# Side-chain swaps in a minibinder for a LytTR family transcriptional regulator

Target, a LytTR family transcriptional regulator or one domain of it: MQTFFFVKEQGRYVRVDFASILFIEARSNYVQIVTGSRVFMCLVSMRQIEKLLPADSFCRVHRSYIVGISSIQSFDKERIYLDDRMIPIGDRYRSALHRSVTMVRCKNGDSVLMGEEDESFVLMDDED

Starting binder: PPKYARSPEEEAAEREEAKKVLAEARRIFNSLSPEQQAEAKRYMAQYGLDIDKAGYGQAFGLYLALESWLDDTRDYRRKLQ

Structure prediction before any mutation:
Amino acid sequence: MQTFFFVKEQGRYVRVDFASILFIEARSNYVQIVTGSRVFMCLVSMRQIEKLLPADSFCRVHRSYIVGISSIQSFDKERIYLDDRMIPIGDRYRSALHRSVTMVRCKNGDSVLMGEEDESFVLMDDED
Amino acid sequence: PPKYARSPEEEAAEREEAKKVLAEARRIFNSLSPEQQAEAKRYMAQYGLDIDKAGYGQAFGLYLALESWLDDTRDYRRKLQ
């Protein structure tokens, strides 16, 4: 199972490791694949490149953005924060983001991890 | 609110680069024979691109399409030699 793909650049295929990808941005007729070291430009649609990426490592968060989940520093209901920029969350994509990440909810000492949906939740409430 | 991943300064720099890229794409395209121009236009049309009507927003897409077509042509000629 591959952890990379190759992007054609000036007559040469250049390796792009999935772990290096921070996010992908749609442009008018191409996408930009933004890594820690450089940006690659690719004549593909967002739909096409989304299919080439591991679904457990990448999330489509906006009609114009796919984000590498490991690159997320924080997020709120409208935006994802990477190191030095922010990416908008489209309303139609917010549910997919929440399903793709684990969120700990500990406002008042009762802890229920988002994304866990079994009977062990009941055991966490027995302190009552 | 913002859909932007970029600062206004980065957007302005990209726009200036887009002007250069479009001019270069047109220079290369105009250097082709009429038959090659027709082929390159058909290739560009697959991506919704028209070099005669493109604005700066399509400059990079046009250049990528032209570069890809040229690379295929060069590879074909190398194989024949």
């Amino acid at each position: 199972m591959q952890t990379f793909f190759f992007v054609k650049e000036q007559g040469r295929y250049v390796r792009v490791d999935f772990a290096s990808i921070l996010f992908i941005e749609a442009r008018s007729n191409y996408v930009q694949i933004v890594t820690g070291s450089r940006v690659f430009m690719c004549l593909v649609s967002m739909r096409q490149i989304e299919k080439l990426l591991p679904a457990d490592s990448f999330c489509r968060v906006h009609r114009s953005y796919i984000v590498g989940i490991s690159s997320i520093q924080s997020f709120d209901k409208e935006r994802i924060y990477l190191d030095d920029r922010m990416i908008p969350i489209g309303d139609r994509y917010r549910s997919a983001l929440h399903r793709s990440v684990t969120m700990v909810r500990c406002k008042n000492g009762d802890s229920v991890l988002m994304g866990e949906e079994d009977e062990s939740f009941v055991l966490m409430d027995d302190e009552d | 609110p913002p859909k932007y991943a970029r600062s206004p300064e980065e957007e302005a720099a990209e726009r200036e680069e887009a002007k250069k890229v479009l001019a270069e794409a047109r220079r290369i395209f105009n250097s082709l024979s009429p038959e090659q121009q027709a082929e390159a236009k058909r290739y560009m049309a697959q991506y919704g691109l028209d070099i005669d009507k493109a604005g700066y927003g399509q400059a990079f897409g046009l250049y990528l399409a032209l570069e890809s077509w040229l690379d295929d042509t060069r590879d074909y000629r190398r194989k024949l030699q």

All structures and binding changes here are computed predictions, not laboratory measurements.

## Trial 1: L49Q

What does glutamine do in place of the binder's loop residue Leu49?

Prediction: The swap is predicted to be neutral. Gln49 rests against the target's Asn29, as leucine does, and adds a hydrogen bond to it. Nearby backbone hydrogen bonds rearrange, including the loss of one from binder Tyr47, with no net benefit. The starting design remains the template, the best design so far.

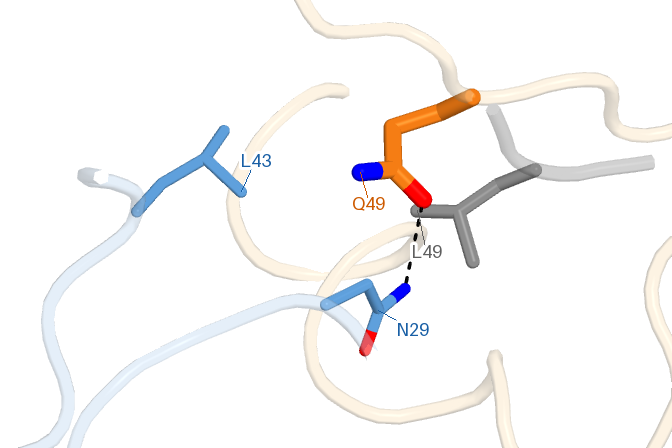
L49Q near target Asn29 and Leu43, with the old side chain gray, the new one orange and target residues blue. Throughout, dashed lines are the polar contacts of just the one model drawn; the description keeps to bonds found in a majority of the models.

## Trial 2: K3L + R6E + E10M + D72P

How does the binder respond to three swaps near its N-terminus and one in helix 3?

Prediction: The set is disfavored by the calculation and dropped. No reliable bound arrangement emerges. The swaps remove the charges behind Arg6's salt bridge to target Glu25 and Asp72's to target Lys8, and put proline in a helix, but their effects cannot be separated.

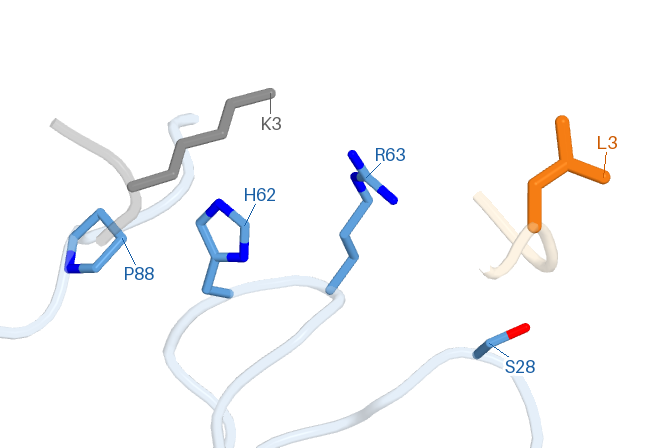
K3L, with the variant laid onto the earlier pose, near target Ser28, His62, Arg63 and Pro88.

## Trial 3: K3Y

What if Lys3, in the binder's N-terminal loop, becomes tyrosine?

Prediction: This is predicted to be beneficial and becomes the template. Lys3 has no consistent partner, whereas Tyr3 lies against the target's Asp84 and Arg85 and forms backbone-to-backbone hydrogen bonds with Asp84 and Met86. The broad ring may help settle the loop alongside the target's strand.

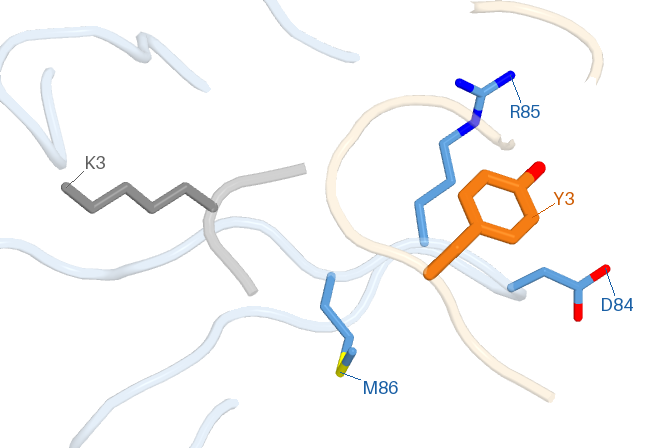
K3Y, with the old binder laid onto the new pose, beside target Asp84, Arg85 and Met86.

## Trial 4: Y3P

How does proline compare at the same position?

Prediction: The calculation disfavors it, so Tyr3 stays. Pro3 only grazes the target's Met86, and the tyrosine's packing and backbone pairing vanish. Proline lacks a backbone NH, which probably makes it a poor partner for a strand edge.

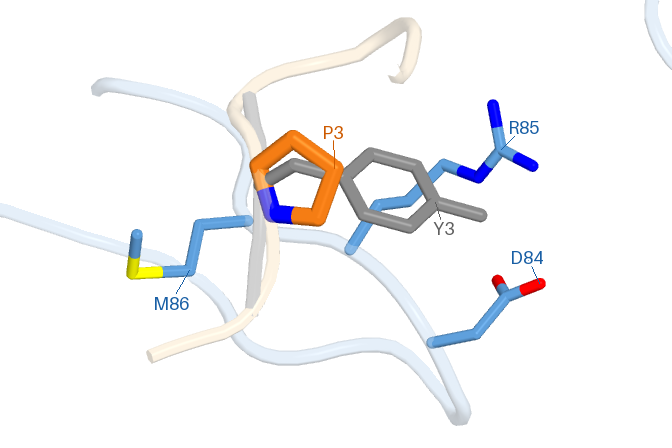
Y3P beside target Asp84, Arg85 and Met86.

## Trial 5: G57N

What happens when Gly57 in helix 3 gains an asparagine side chain?

Prediction: The effect is predicted to be neutral, and the template is unchanged. Either residue merely brushes the target's Ser28, so the added amide seems to find little to do.

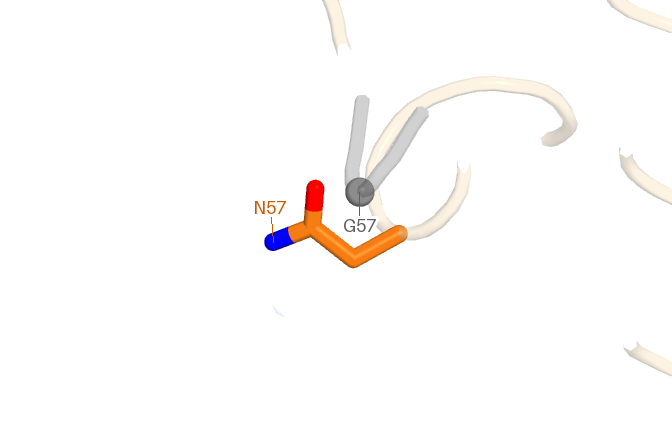
G57N, with no target residue close enough to be drawn.

## Trial 6: A5V

How does valine fare in place of the binder's loop residue Ala5?

Prediction: Valine is favored by the calculation and joins the template. Both residues touch the target's Phe23 and Tyr65 and hydrogen-bond through their backbone to Arg85 and Met86. With the partners unchanged, the gain may come from fuller contact with the aromatic rings, or from valine's preference for an extended backbone.

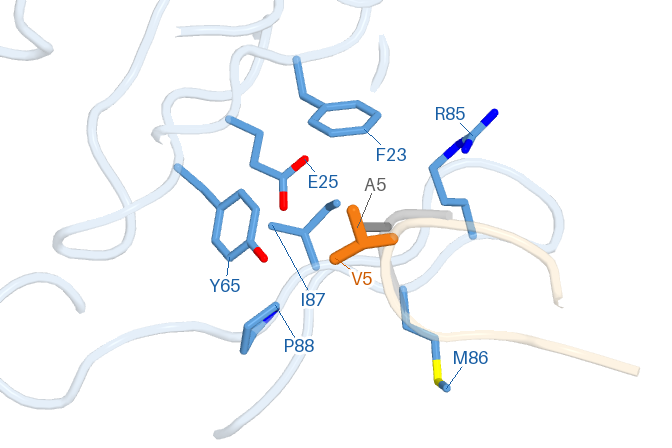
A5V among target residues including Phe23, Tyr65, Arg85 and Met86.

## Trial 7: S68D

What does a negative charge do at position 68 in helix 3?

Prediction: The swap is predicted to be neutral and is not kept here. Ser68 skims the target's Leu43, while Asp68 forms a salt bridge with its Lys8. That lysine already has acidic binder residues nearby, so another may add little.

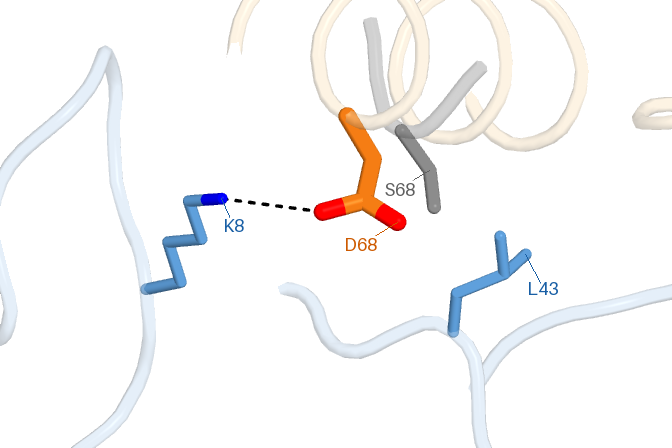
S68D near target Lys8 and Leu43.

## Trial 8: E10K

What follows from reversing the charge of Glu10 in helix 1?

Prediction: The reversal is predicted to be strongly deleterious and is discarded. In the template, Glu10 forms a salt bridge with the target's Arg85. Lys10 finds no lasting contact, and binder Val5 loses its hydrogen bond to the same arginine. Glu10 may therefore help position Arg85 for the binder's loop.

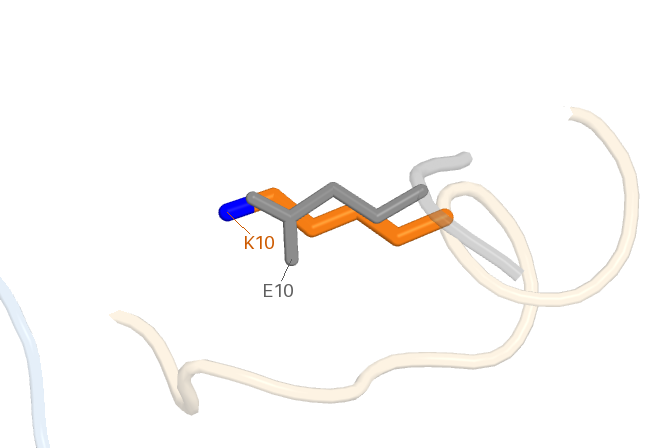
E10K, with the old binder laid onto the new pose and no target residue close enough to be drawn.

## Trial 9: E14D

What if Glu14, a turn further along helix 1, is shortened to aspartate?

Prediction: The calculation strongly disfavors this, and Glu14 stays. Glutamate's salt bridge to the target's Arg27 disappears, and binder Tyr3 loses its hold on target Asp84 and Arg85. The charge is the same, so reach is the likely issue.

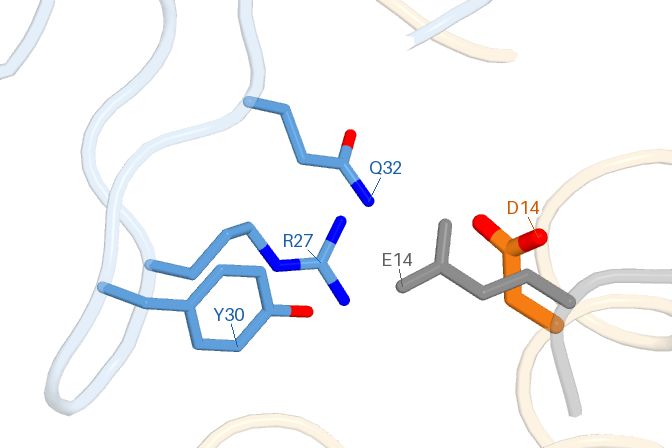
E14D near target Arg27, Tyr30 and Gln32.

## Trial 10: Y3K

How does the current template respond to lysine at position 3?

Prediction: The reversion is predicted to be strongly deleterious, so it is dropped. Lys3 leans on the target's Arg85 but lacks tyrosine's backbone pairing with Asp84 and Met86. A flexible, positive side chain beside an arginine probably steadies the loop less well than a ring.

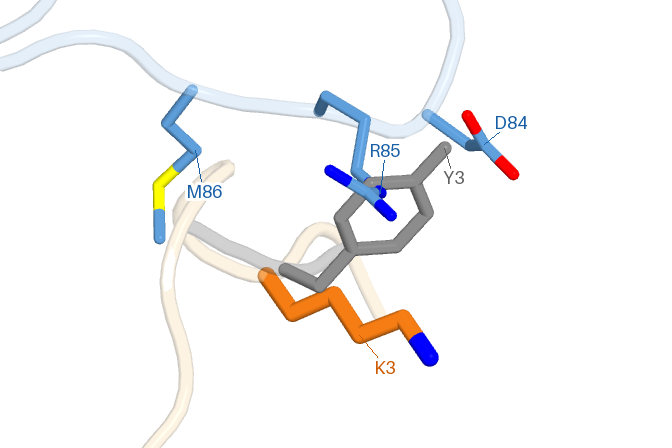
Y3K beside target Asp84, Arg85 and Met86.

## Trial 11: V5N

What does a polar amide do in place of the binder's Val5?

Prediction: It is disfavored by the calculation, and Val5 remains. Asn5 gains a hydrogen bond to the target's Glu25 but gives up contact with Tyr65 and backbone pairing with Met86. Binder Pro2 and Tyr3 lose packing too. Together with the alanine result, this suggests the site prefers nonpolar bulk.

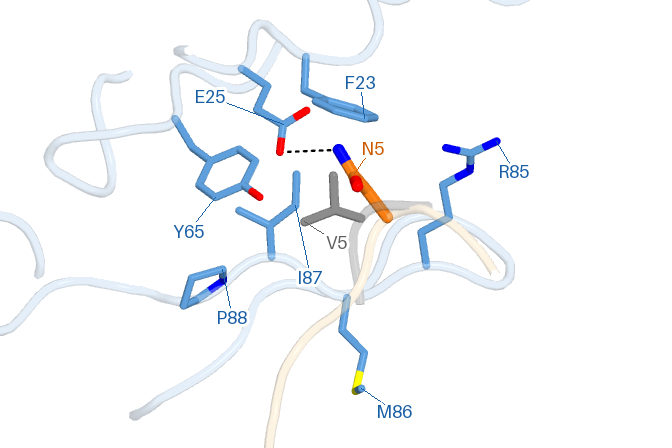
V5N among target residues including Phe23, Glu25, Tyr65 and Met86.

## Trial 12: F60Y

What comes of adding a hydroxyl to Phe60 in helix 3?

Prediction: The swap is predicted to be deleterious and is left out. Both rings sit against the target's Tyr30 and Met41, so the contacts do not explain the difference. Placing a hydroxyl there without a hydrogen-bond partner could be the cost.

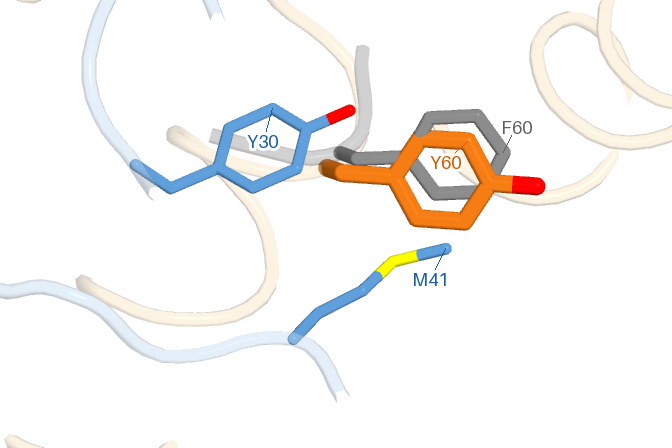
F60Y against target Tyr30 and Met41.

## Trial 13: L64E

How does glutamate compare with Leu64 in helix 3?

Prediction: Glutamate is strongly disfavored by the calculation, and Leu64 stays. Leucine nestles among the target's Tyr30, Met41, Cys42 and Leu43, while Glu64 touches only Leu43. This largely nonpolar patch probably cannot compensate a charged group for the water it sheds.

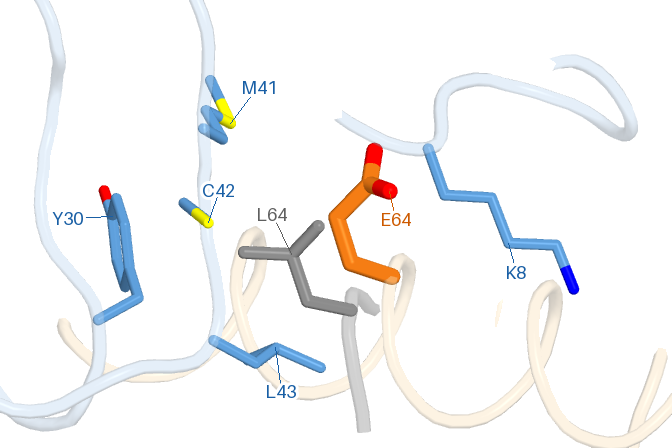
L64E near target Lys8, Tyr30, Met41, Cys42 and Leu43.

## Trial 14: P2L

What if Pro2, near the tip of the binder's loop, becomes leucine?

Prediction: The change is predicted to be neutral, leaving the template as it is. Pro2 touches the target's Met86, and Leu2 extends that contact to Tyr81, Asp84 and Arg85. Binder Tyr3 meanwhile loses its backbone bond to Asp84, which may cancel the gain.

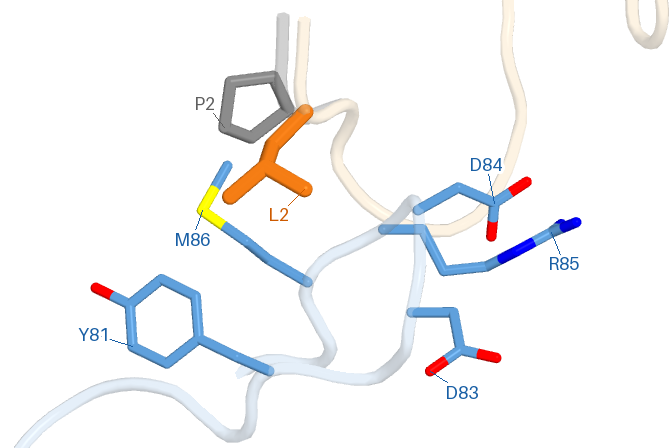
P2L near target Tyr81, Asp83, Asp84, Arg85 and Met86.

## Trial 15: L64N

How does uncharged asparagine fare at the binder's position 64?

Prediction: It is predicted to be strongly deleterious and is not adopted. The model cannot place this binder with confidence. Since glutamate is also disfavored, losing leucine's nonpolar surface looks like a better explanation than charge alone.

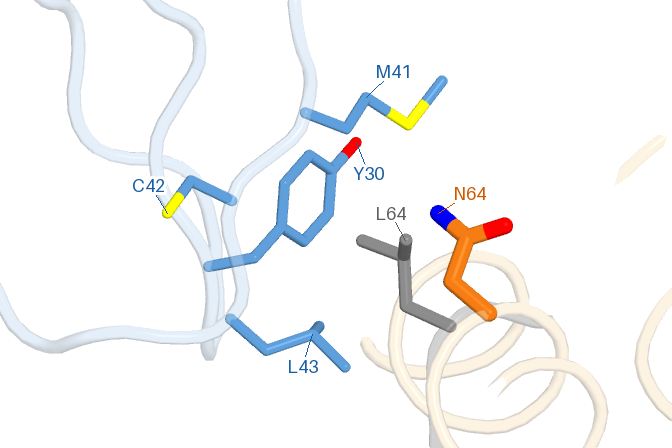
L64N near target Tyr30, Met41, Cys42 and Leu43.

## Trial 16: R6K

What happens when the binder's loop residue Arg6 becomes lysine?

Prediction: The calculation strongly disfavors the swap, so Arg6 stays. Lys6 keeps the salt bridge to target Glu25, remains near the like-charged Arg27 and even adds a hydrogen bond to Gln32. These contacts do not explain the result. Binder Tyr3 and Tyr4 lose contacts with target Asp84 and Met86, respectively, suggesting that arginine's shape helps seat the loop.

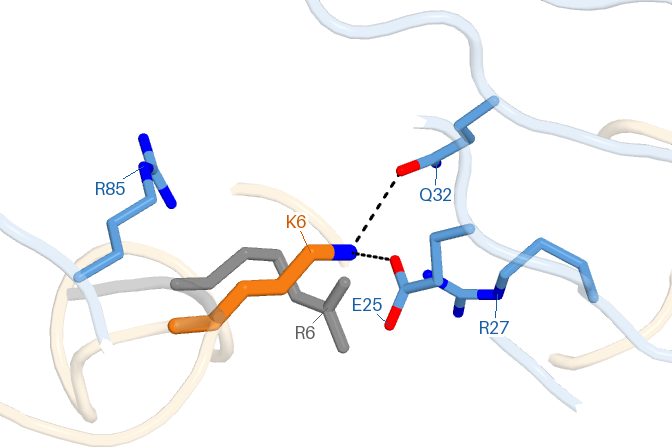
R6K near target Glu25, Arg27, Gln32 and Arg85.

## Trial 17: Y3P + V5P + A25L + L64F

What do two loop prolines do alongside larger side chains in helices 1 and 3?

Prediction: The combination is predicted to be strongly deleterious and is discarded. It yields no dependable model of the complex. Prolines at 3 and 5 would be expected to disrupt backbone pairing with target Met86, and Y3P is already disfavored alone. Binder Ala25 has no regular target contact, and neither A25L nor L64F can be judged separately.

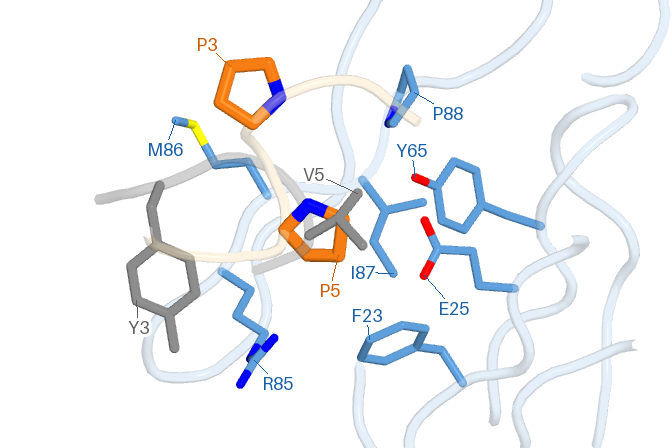
V5P and Y3P near target residues including Phe23, Tyr65, Arg85 and Met86.

## Trial 18: P2I + L49S + A65M + S68D

How does the binder respond to two swaps in loops and two in helix 3?

Prediction: This set is favored by the calculation, and all four swaps enter the template. Ile2 adds the target's Arg85 to proline's contact with Met86. Ser49 trades packing on target Asn29 for a hydrogen bond, and binder Gln58 also engages that residue. Where Ala65 hardly reaches target Leu43, Met65 lies against both it and Asn29. Asp68 again pairs with target Lys8, while binder Tyr3 loses its contacts with Asp84 and Arg85. No single swap can take the credit, and S68D alone is predicted to be neutral.

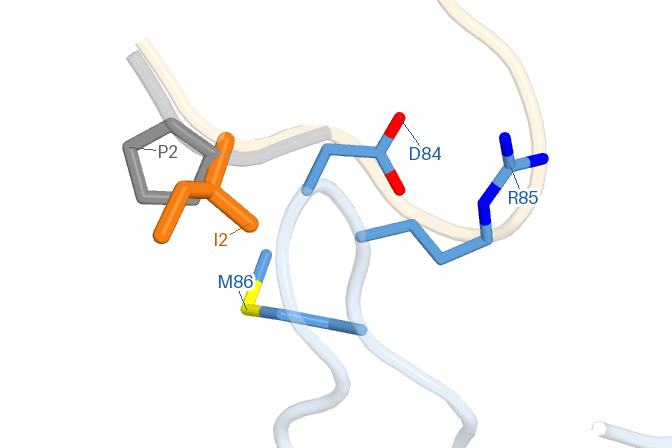
P2I beside target Asp84, Arg85 and Met86.

## The resulting design

The best design overall carries P2I + K3Y + A5V + L49S + A65M + S68D. The calculation strongly favors it over the starting binder and models its interface with confidence.

Final binder: PIYYVRSPEEEAAEREEAKKVLAEARRIFNSLSPEQQAEAKRYMAQYGSDIDKAGYGQAFGLYLMLEDWLDDTRDYRRKLQ

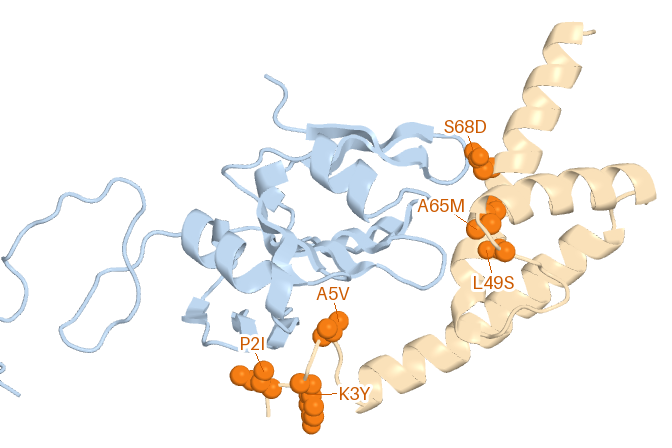
The final complex, with the target pale blue, the binder pale orange and side chains that differ from the start as orange spheres.

## What this target wants from a binder

The predictions favor an N-terminal loop that pairs its backbone with target Met86. Tyrosine suits binder position 3 better than lysine or proline. At position 5, against target Phe23 and Tyr65, valine is preferred to alanine or asparagine.

They also favor specific charge pairs: binder Arg6 with target Glu25, Glu10 with target Arg85, and Glu14 with target Arg27. Reversing the charge at 10 is strongly disfavored, as are the conservative swaps R6K and E14D, so length and shape appear to matter alongside charge.

On helix 3, the preference is for nonpolar Phe60 and Leu64 over the target's Tyr30 and Met41, with Leu64 also covering Cys42 and Leu43. The calculation argues against a hydroxyl at 60 and polar or charged side chains at 64.

Binder positions 2, 49, 57 and 68 look more tolerant. Single swaps there are predicted to be neutral even when they add contacts, and Ile2, Ser49, Met65 and Asp68 are favored only as a group.